# A nanobody against the helical face of ribosome-binding factor A

A tyrosine stands out on one helical face of ribosome-binding factor A from an unclassified Helicobacter, offering a binder both an aromatic ring and a hydroxyl. Our binder is a nanobody, numbered sequentially along its chain rather than by an antibody scheme. All structures and binding outcomes here are computed, not measured.

Target sequence: MQKNEIIKQKQEAFLQESLSLALASLSDIRINSLTITKVEVSRGKQDVKIYLDKLGIDNEREVLDALKRARNILKEYILNVTGWYAPPKLNFIIDDGLEAQNRLDEIFKQIHKDEKKD

Starting nanobody: QVQLQESGGGLVQAGGSLRVSCAASGRSIGLLNVAWFRQAPGKEREFLAAMNIIGITEYGDSVRGRFTISRDYAKNSVDLQLDGLRPEDTAVYYCAATTTPSSSTSADAFDYWGQGTQVTVSS

Here is the predicted structure of the unmutated complex.
């Protein structure tokens, strides 16, 4: 693993923890109990992708709208804890764990099918 | 483990100003809910100011408008600016922190405490 990738992974892990605490600190009950599953930072630190666990989200539109309203508070927080000189764009992505599990199941089925040819 | 150390206390004339600071170690100040309390001899500990992870502040009624809480991310510290000081502000000033998100201003909500710094306001 390259040194640049290790630094990126450490930054992403730090942001996953820090943004989780920041969301929990908001007064808006629609978003203050969300679970962040992954954070990805773009190479230039221009974009931060924040993946949210779909379990516990009842109304996706309502949650995403509430996150938009909190966006400036979260950007300011990121600047403060990272020391970055410019605020990143925040992209909230609802992580559908069911879709990921189904894709893994299809992959296992394909592997099993190939082994039967022997 | 989080450790907190206050500094900046001292003797000041009534109407004067003082800045107390709380250096944190073991964890980034940006990952802590932080607060200031004070305690005068023979009195219960009094809530002064708090700031949650995202910078939302709360102040005790006796100090609202006179005291200002802030973070210094470069120094990893939380500061309290004390303006318009009065003799009744004389106390030991304590820094407190917790990793648990909470809106509570009760002393019980904070896990980590400094040893305190004395502020004395003379007439």
């Amino acid at each position: 693993m390259q040194k640049n990738e290790i630094i990126k992974q450490k930054q992403e892990a730090f942001l996953q923890e820090s943004l989780s605490l920041a969301l929990a600190s908001l007064s808006d009950i629609r978003i203050n109990s969300l679970t962040i599953t992954k954070v990805e930072v773009s190479r230039g630190k221009q974009d931060v992708k924040i993946y949210l666990d779909k379990l516990g989200i009842d109304n996706e539109r309502e949650v995403l709208d509430a996150l938009k309203r909190a966006r400036n508070i979260l950007k300011e927080y990121i600047l403060n804890v990272t020391g970055w000189y410019a605020p990143p764009k925040l992209n909230f992505i609802i992580d559908d764990g069911l879709e990921a599990q189904n894709r893994l199941d299809e992959i296992f089925k394909q592997i099993h099918k190939d082994e039967k040819k022997d | 483990q989080v450790q907190l150390q206050e500094s900046g206390g001292g003797l000041v004339q009534a109407g004067g100003s003082l800045r107390v600071s709380c250096a944190a170690s073991g964890r980034s100040i940006g990952l802590l809910n932080v607060a200031w309390f004070r305690q005068a001899p023979g009195k219960e500990r009094e809530f002064l100011a708090a700031m949650n992870i995202i910078g939302i502040t709360e102040y005790g009624d006796s100090v609202r408008g006179r005291f200002t809480i802030s973070r210094d991310y470069a120094k990893n510290s939380v500061d309290l600016q004390l303006d318009g000081l009065r003799p009744e502000d004389t106390a030991v000033y304590y820094c407190a922190a917790t990793t648990t998100p909470s809106s509570s201003t009760s002393a019980d909500a904070f896990d980590y405490w400094g040893q305190g710094t004395q502020v004395t306001v003379s007439s």

That tyrosine is the target's Tyr77, and it hydrogen-bonds to the backbone of binder Gly30 in CDR1. CDR2 lies against the target from Leu21 to Leu26, CDR3 reaches target Ala24, and the binder's framework Tyr73 rests on target Asn80 and Val81. Every swap is made in the binder, and each design is compared with its parent, the best design up to that point.

## CDR1 and the loops beside it

The first design combines p.Leu31Arg, p.Asn33Ser, p.Asn52Ala and p.Phe110Tyr. Leu31 lies against target Phe14, Ser18 and Leu21. Asn33 grazes target Ser25, Asn52 hydrogen-bonds to that serine's backbone, and Phe110 has no lasting contact. Carrying these swaps, the modelled complex appears about as stable as the parent's. Arg31 keeps Leu21 and forms a salt bridge with target Glu17, while binder Arg27 loses its own. Ala52 gives up the hydrogen bond, but binder Ile54 gains a backbone bond to Ser25. Gains and losses plausibly cancel.

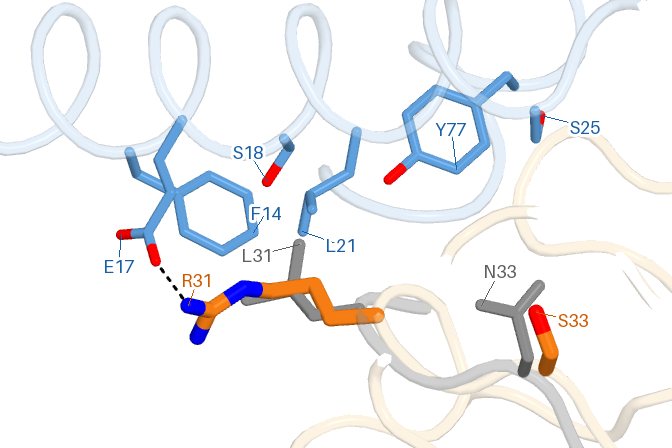
Swaps p.Leu31Arg and p.Asn33Ser near target Phe14, Glu17, Leu21 and Ser25, with old side chains gray, new ones orange and target residues blue. Throughout, dashed lines are the polar contacts of just the one model drawn; only those that persist from model to model count as bonds in the text.

Next come p.Gly30Ser, p.Leu31Pro, p.Asn52Tyr and p.Pro101Arg, replacing residues that touch target Tyr77, the Phe14 patch, Ser25 and Ala24, respectively. Predicted affinity turns out far lower, and the binder cannot be placed reliably. Proline may distort CDR1, but with four contact positions changed we cannot isolate a cause.

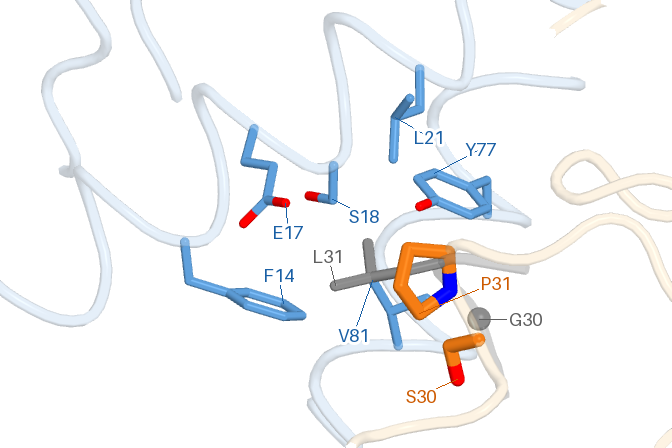
Swaps p.Leu31Pro and p.Gly30Ser, laid onto the parent's pose near target Phe14, Leu21 and Tyr77.

## The CDR2 patch and the Tyr77 edge

With p.Ile54Met we change one CDR2 residue, which nestles among target Ala22, Ser25, Leu26 and Ile73. Owing to this swap, the complex is predicted to weaken. Methionine keeps those neighbours and also reaches target Leu74 and Tyr77, so touching more does not mean fitting better. The patch probably prefers a compact, branched hydrophobe to a long flexible one.

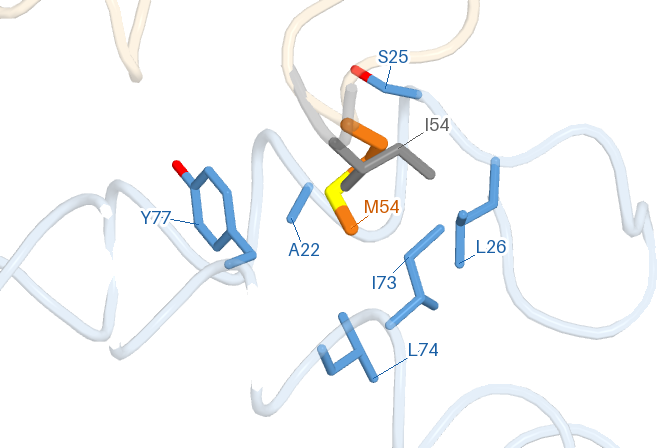
Swap p.Ile54Met among target Ala22, Ser25, Leu26, Ile73, Leu74 and Tyr77.

Another design carries p.Gly30Ala, p.Asn33Ser, p.Thr100Arg and p.Asp108Ser. Gly30 bonds to target Tyr77 and Asn33 brushes target Ser25, while the two CDR3 residues stay off the target. The binder's computed hold is essentially unchanged. Ala30 preserves the backbone bond and rests its methyl on target Val81, and the other new side chains make no sustained contact. There seems to be room for a methyl here.

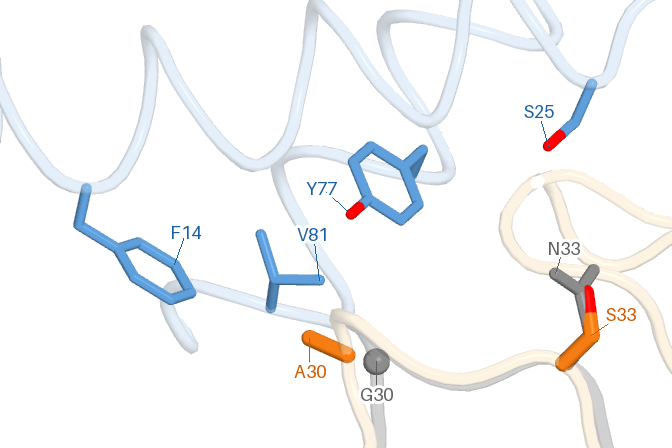
Swaps p.Gly30Ala and p.Asn33Ser with target Phe14, Ser25, Tyr77 and Val81.

## The polar contacts at Glu17 and Ser25

The swap p.Arg27His replaces the CDR1 arginine that forms the salt bridge with target Glu17. This variant is predicted to be a weaker binder than the parent. His27 has no lasting contact with the target. Histidine is shorter and mostly neutral at physiological pH, so it likely lacks both the reach and the charge.

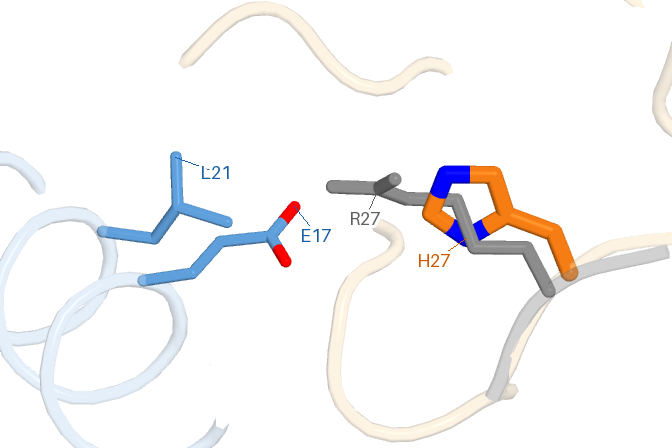
Swap p.Arg27His beside target Glu17 and Leu21.

In the design with p.Asn52Ser and p.Pro101Tyr, the old asparagine bonds to the backbone of target Ser25 and the old proline leans on target Ala24. Following these swaps, predicted binding is reduced. Ser52 loses touch with the target, and Tyr101 lies against Ser25 instead of Ala24. Either change could matter, although the first design coped without the Asn52 bond when another bond to Ser25 appeared.

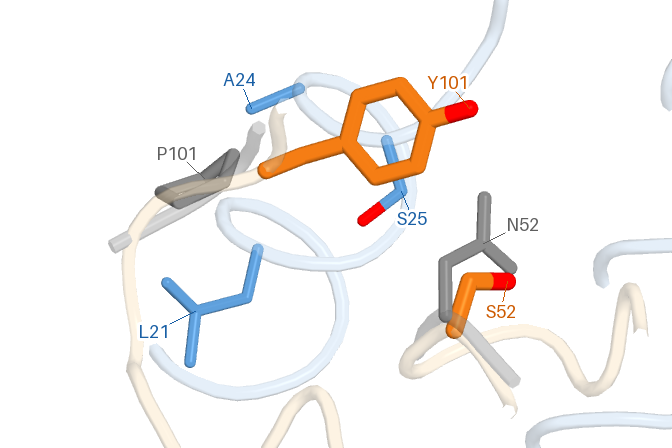
Swaps p.Pro101Tyr and p.Asn52Ser near target Leu21, Ala24 and Ser25.

Now take p.Gly30Asn with p.Asn52Gln, at the residues that hydrogen-bond to target Tyr77 and Ser25. The modelled complex appears far less stable than the parent's, and its arrangement is uncertain. Both side chains grow, so crowding is a reasonable guess, at either position or both.

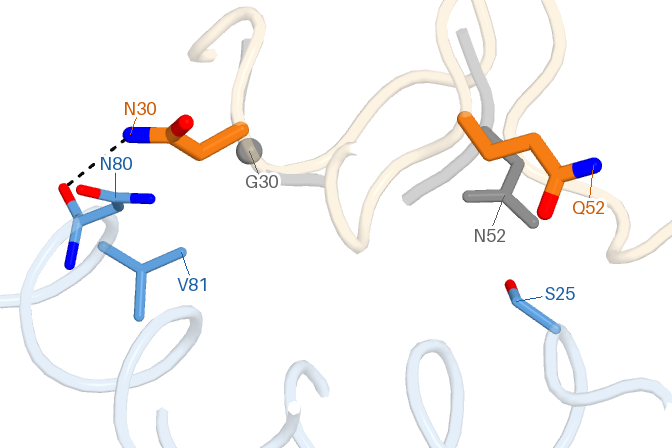
Swaps p.Gly30Asn and p.Asn52Gln with target Ser25, Asn80 and Val81.

## Leu31, Asn52 and Ile54 along the helix

The pair p.Leu31Arg and p.Ile54Thr changes the leucine against target Phe14, Ser18 and Leu21, and the isoleucine between target Ala22 and Ile73. Computed affinity turns out much lower, with no trustworthy binding mode. Arg31 is tolerated in the first design, so suspicion falls on Thr54, which keeps the branching but brings a hydroxyl to a largely nonpolar patch.

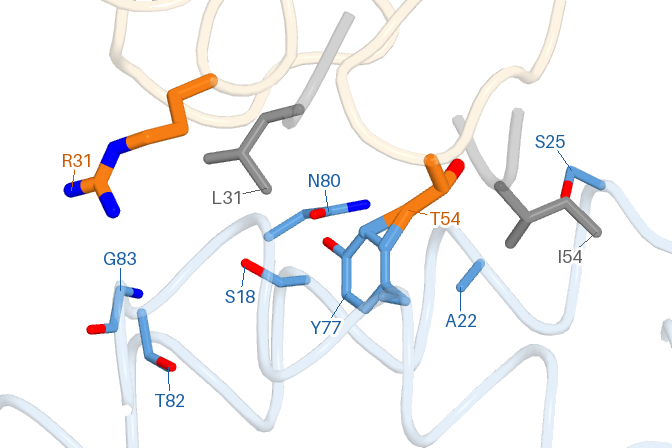
Swaps p.Ile54Thr and p.Leu31Arg with target Ser18, Ala22, Ser25 and Tyr77.

With p.Gly30Ala and p.Asn52Arg we return to the partners of target Tyr77 and Ser25. The complex is predicted to weaken sharply. Ala30 again keeps its backbone bond and touches target Val81, whereas Arg52 finds no stable partner. Since Ala30 is accommodated in an earlier design, the long, charged arginine is the likelier cause.

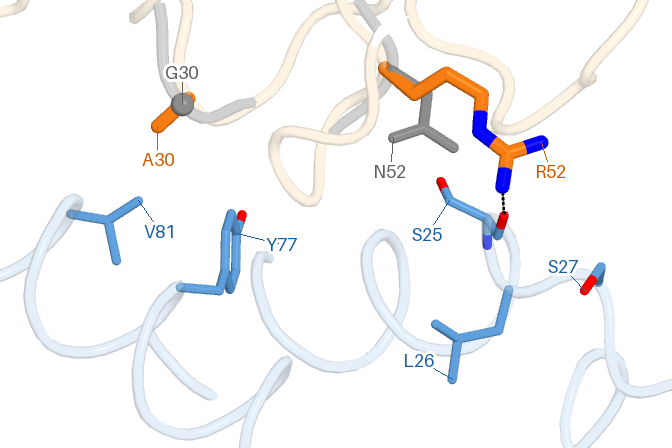
Swaps p.Gly30Ala and p.Asn52Arg near target Ser25, Leu26, Tyr77 and Val81.

On its own, p.Ile54Ser replaces the side chain that sits among target Ala22, Ser25, Leu26 and Ile73. The binder's predicted hold is far weaker, and no convincing placement emerges. A small polar residue presumably leaves this hydrophobic patch unfilled, which also supports our reading of Thr54.

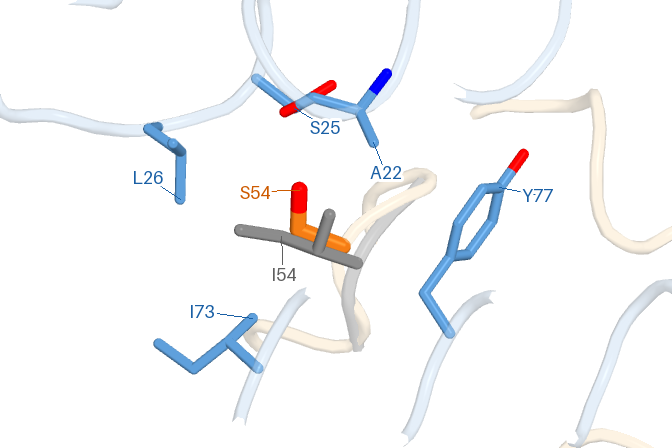
Swap p.Ile54Ser, laid onto the parent's pose among target Ala22, Ser25, Leu26, Ile73 and Tyr77.

## The CDR1 rim and the base of CDR3

The swap p.Ser28Asn alters a CDR1 residue with no regular target contact. This variant is predicted to be a stronger binder than the parent. Asn28 reaches target Phe14, and the longer side chain probably extends the interface while leaving the central contacts in place. This design becomes the parent.

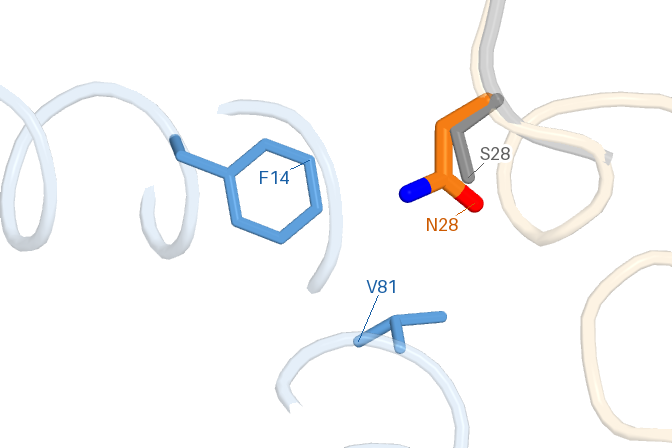
Swap p.Ser28Asn beside target Phe14 and Val81.

At the base of CDR3, p.Phe110Tyr adds a hydroxyl to a ring that stays clear of the target. Predicted binding is practically unaltered. Tyr110 also stays clear, which likely explains the indifference, although binder Pro101 loses a contact it has with target Leu21 in the parent. The swap is not kept.

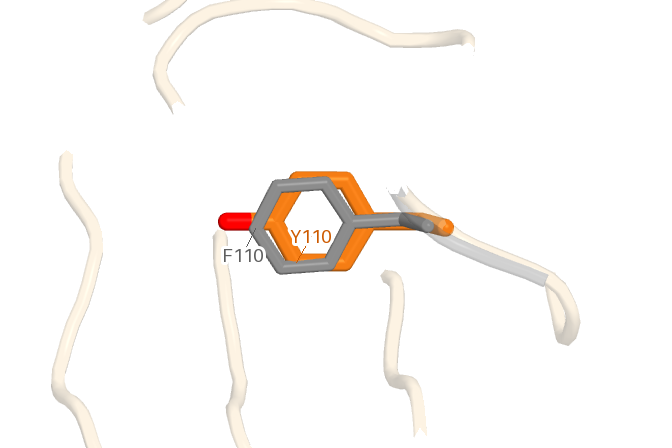
Swap p.Phe110Tyr, with no target residue close enough to be drawn.

## CDR2 between Leu21 and Tyr77

Two CDR2 swaps, p.Ile53Val and p.Ile56Thr, come together. Ile53 touches target Leu21, Ala22 and Tyr77, while Ile56 has no settled contact. Carrying both, the modelled complex appears more stable than the parent's. Val53 retains Leu21 and Tyr77 but lets go of Ala22, and Thr56 stays off the target. Valine may fit more easily, but the contacts do not explain the gain or say which swap supplies it. Both are carried forward.

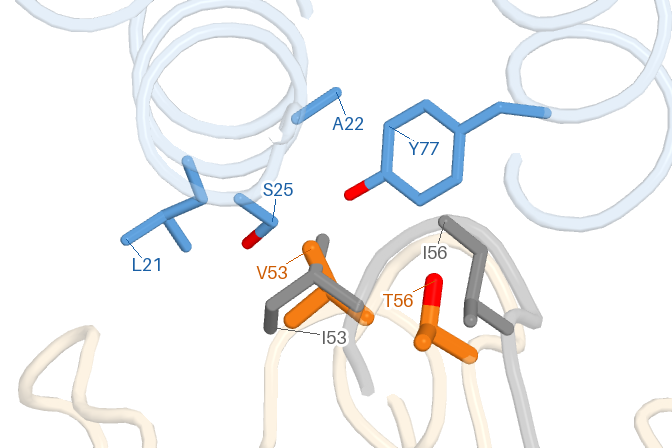
Swaps p.Ile53Val and p.Ile56Thr near target Leu21, Ala22, Ser25 and Tyr77.

The next design has p.Leu31Ala, p.Asn52Gly, p.Val53Ile and p.Ile54Phe. In this parent, Leu31 covers target Phe14, Glu17, Ser18 and Leu21, and Asn52 only skims target Ser25. Val53 meets target Leu21 and Tyr77, and Ile54 occupies its usual patch. Predicted affinity turns out far lower, with no dependable geometry. Removing hydrophobic surface at 31 and fitting a ring at 54 could each be costly, but we cannot separate the four swaps.

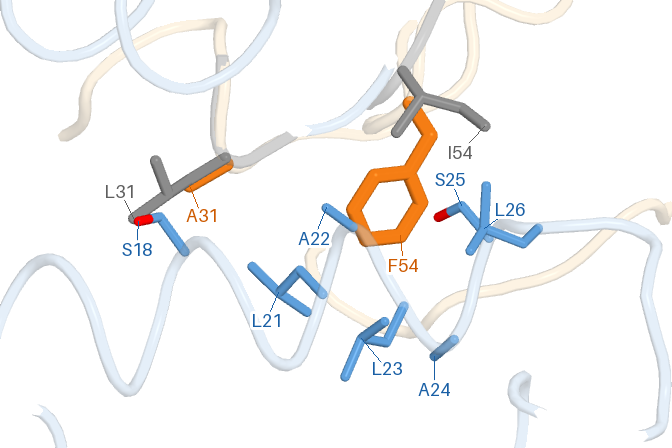
Swaps p.Ile54Phe and p.Leu31Ala, laid onto the parent's pose along target Ser18, Leu21, Ala22, Ser25 and Leu26.

## CDR3 and the loops around Ser25

The swaps p.Asn33Ala, p.Ser102Thr, p.Ala107Pro and p.Phe110Tyr all replace residues without a sustained target contact in the parent. Owing to this set, the complex is predicted to strengthen. Only Thr102 reaches the target, brushing Ala24 and Ser25. Elsewhere, binder Ile54 gains a backbone hydrogen bond to Ser25 and contact with target Tyr77, and binder Pro101 settles against Ser25. The effect may be indirect, perhaps through proline stiffening CDR3. No single swap can be credited, and Tyr110 alone made no difference earlier. All four pass into the new parent.

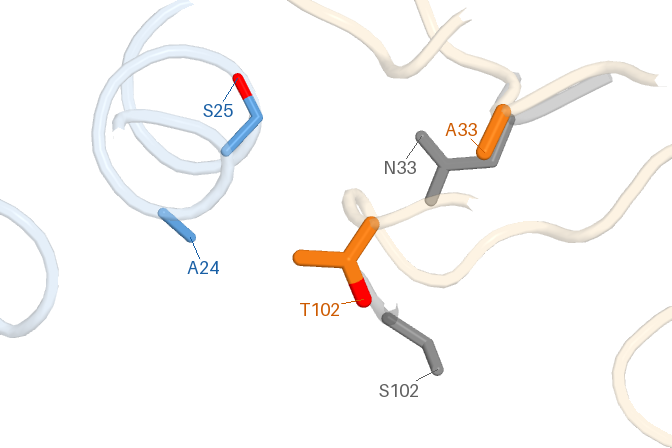
Swaps p.Ser102Thr and p.Asn33Ala near target Ala24 and Ser25.

Then come p.Asn28Ser, p.Gly30Ala, p.Asn52Arg and p.Val53Ile. Asn28 now touches target Phe14 and hydrogen-bonds to the backbone of target Val81. Gly30 and Asn52 bond to target Tyr77 and Ser25, and Val53 meets target Leu21 and Tyr77. The binder's computed hold is much weaker, and its position is in doubt. The design reverses two swaps from improved parents and repeats the Ala30 and Arg52 pairing that fared badly, so several causes may add up.

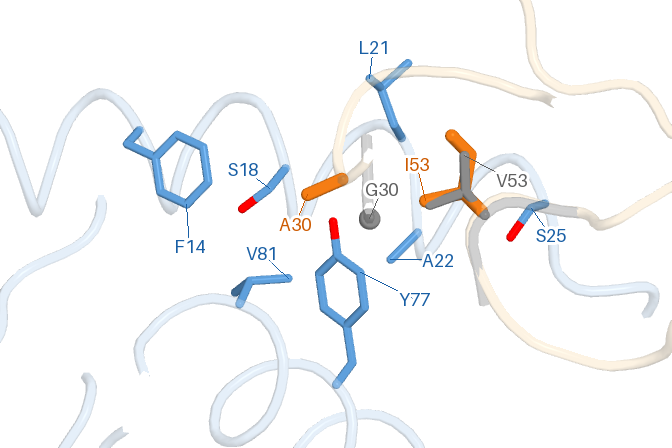
Swaps p.Val53Ile and p.Gly30Ala near target Leu21, Ala22, Tyr77 and Val81.

## The whole interface

The best design carries p.Ser28Asn, p.Asn33Ala, p.Ile53Val, p.Ile56Thr, p.Ser102Thr, p.Ala107Pro and p.Phe110Tyr. It is predicted to bind far better than the starting nanobody, with a confidently modelled interface.

Final nanobody: QVQLQESGGGLVQAGGSLRVSCAASGRNIGLLAVAWFRQAPGKEREFLAAMNVIGTTEYGDSVRGRFTISRDYAKNSVDLQLDGLRPEDTAVYYCAATTTPTSSTSPDAYDYWGQGTQVTVSS

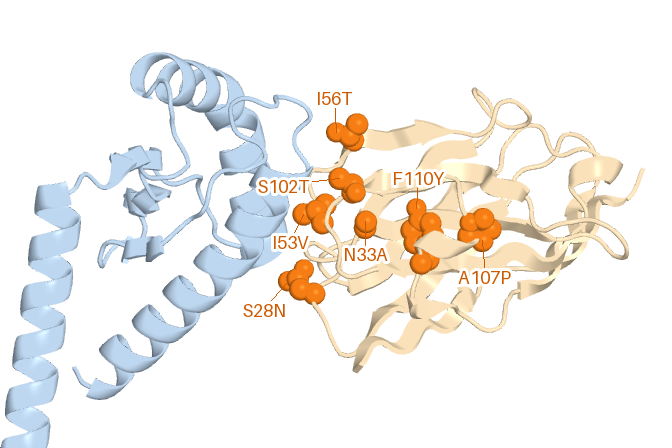
The whole final complex, with the target pale blue, the binder pale orange and side chains that differ from the start as orange spheres.

The predictions favor a compact, branched hydrophobe at binder position 54, against target Ala22, Leu26 and Ile73. Isoleucine does best, and methionine and serine each lower predicted binding on their own. Beside it, valine at 53, introduced with Thr56, suits target Leu21 and Tyr77. In CDR1, they favor arginine at 27 for target Glu17, asparagine at 28 for target Phe14 and Val81, and glycine or alanine at 30 for the backbone bond to Tyr77. Leucine at 31 covers target Phe14 and Leu21, though arginine is tolerated in one combination.

Asn52 bonds to the backbone of target Ser25, and every design with a larger residue there fares far worse, although always alongside other swaps. Binder Pro101 and Tyr73 complete the footprint, the latter untested. The predictions argue against polar or bulky replacements at 54, extra bulk at 30 or 52, and losing the positive charge that faces Glu17. They favor keeping that core and making modest changes around its rim.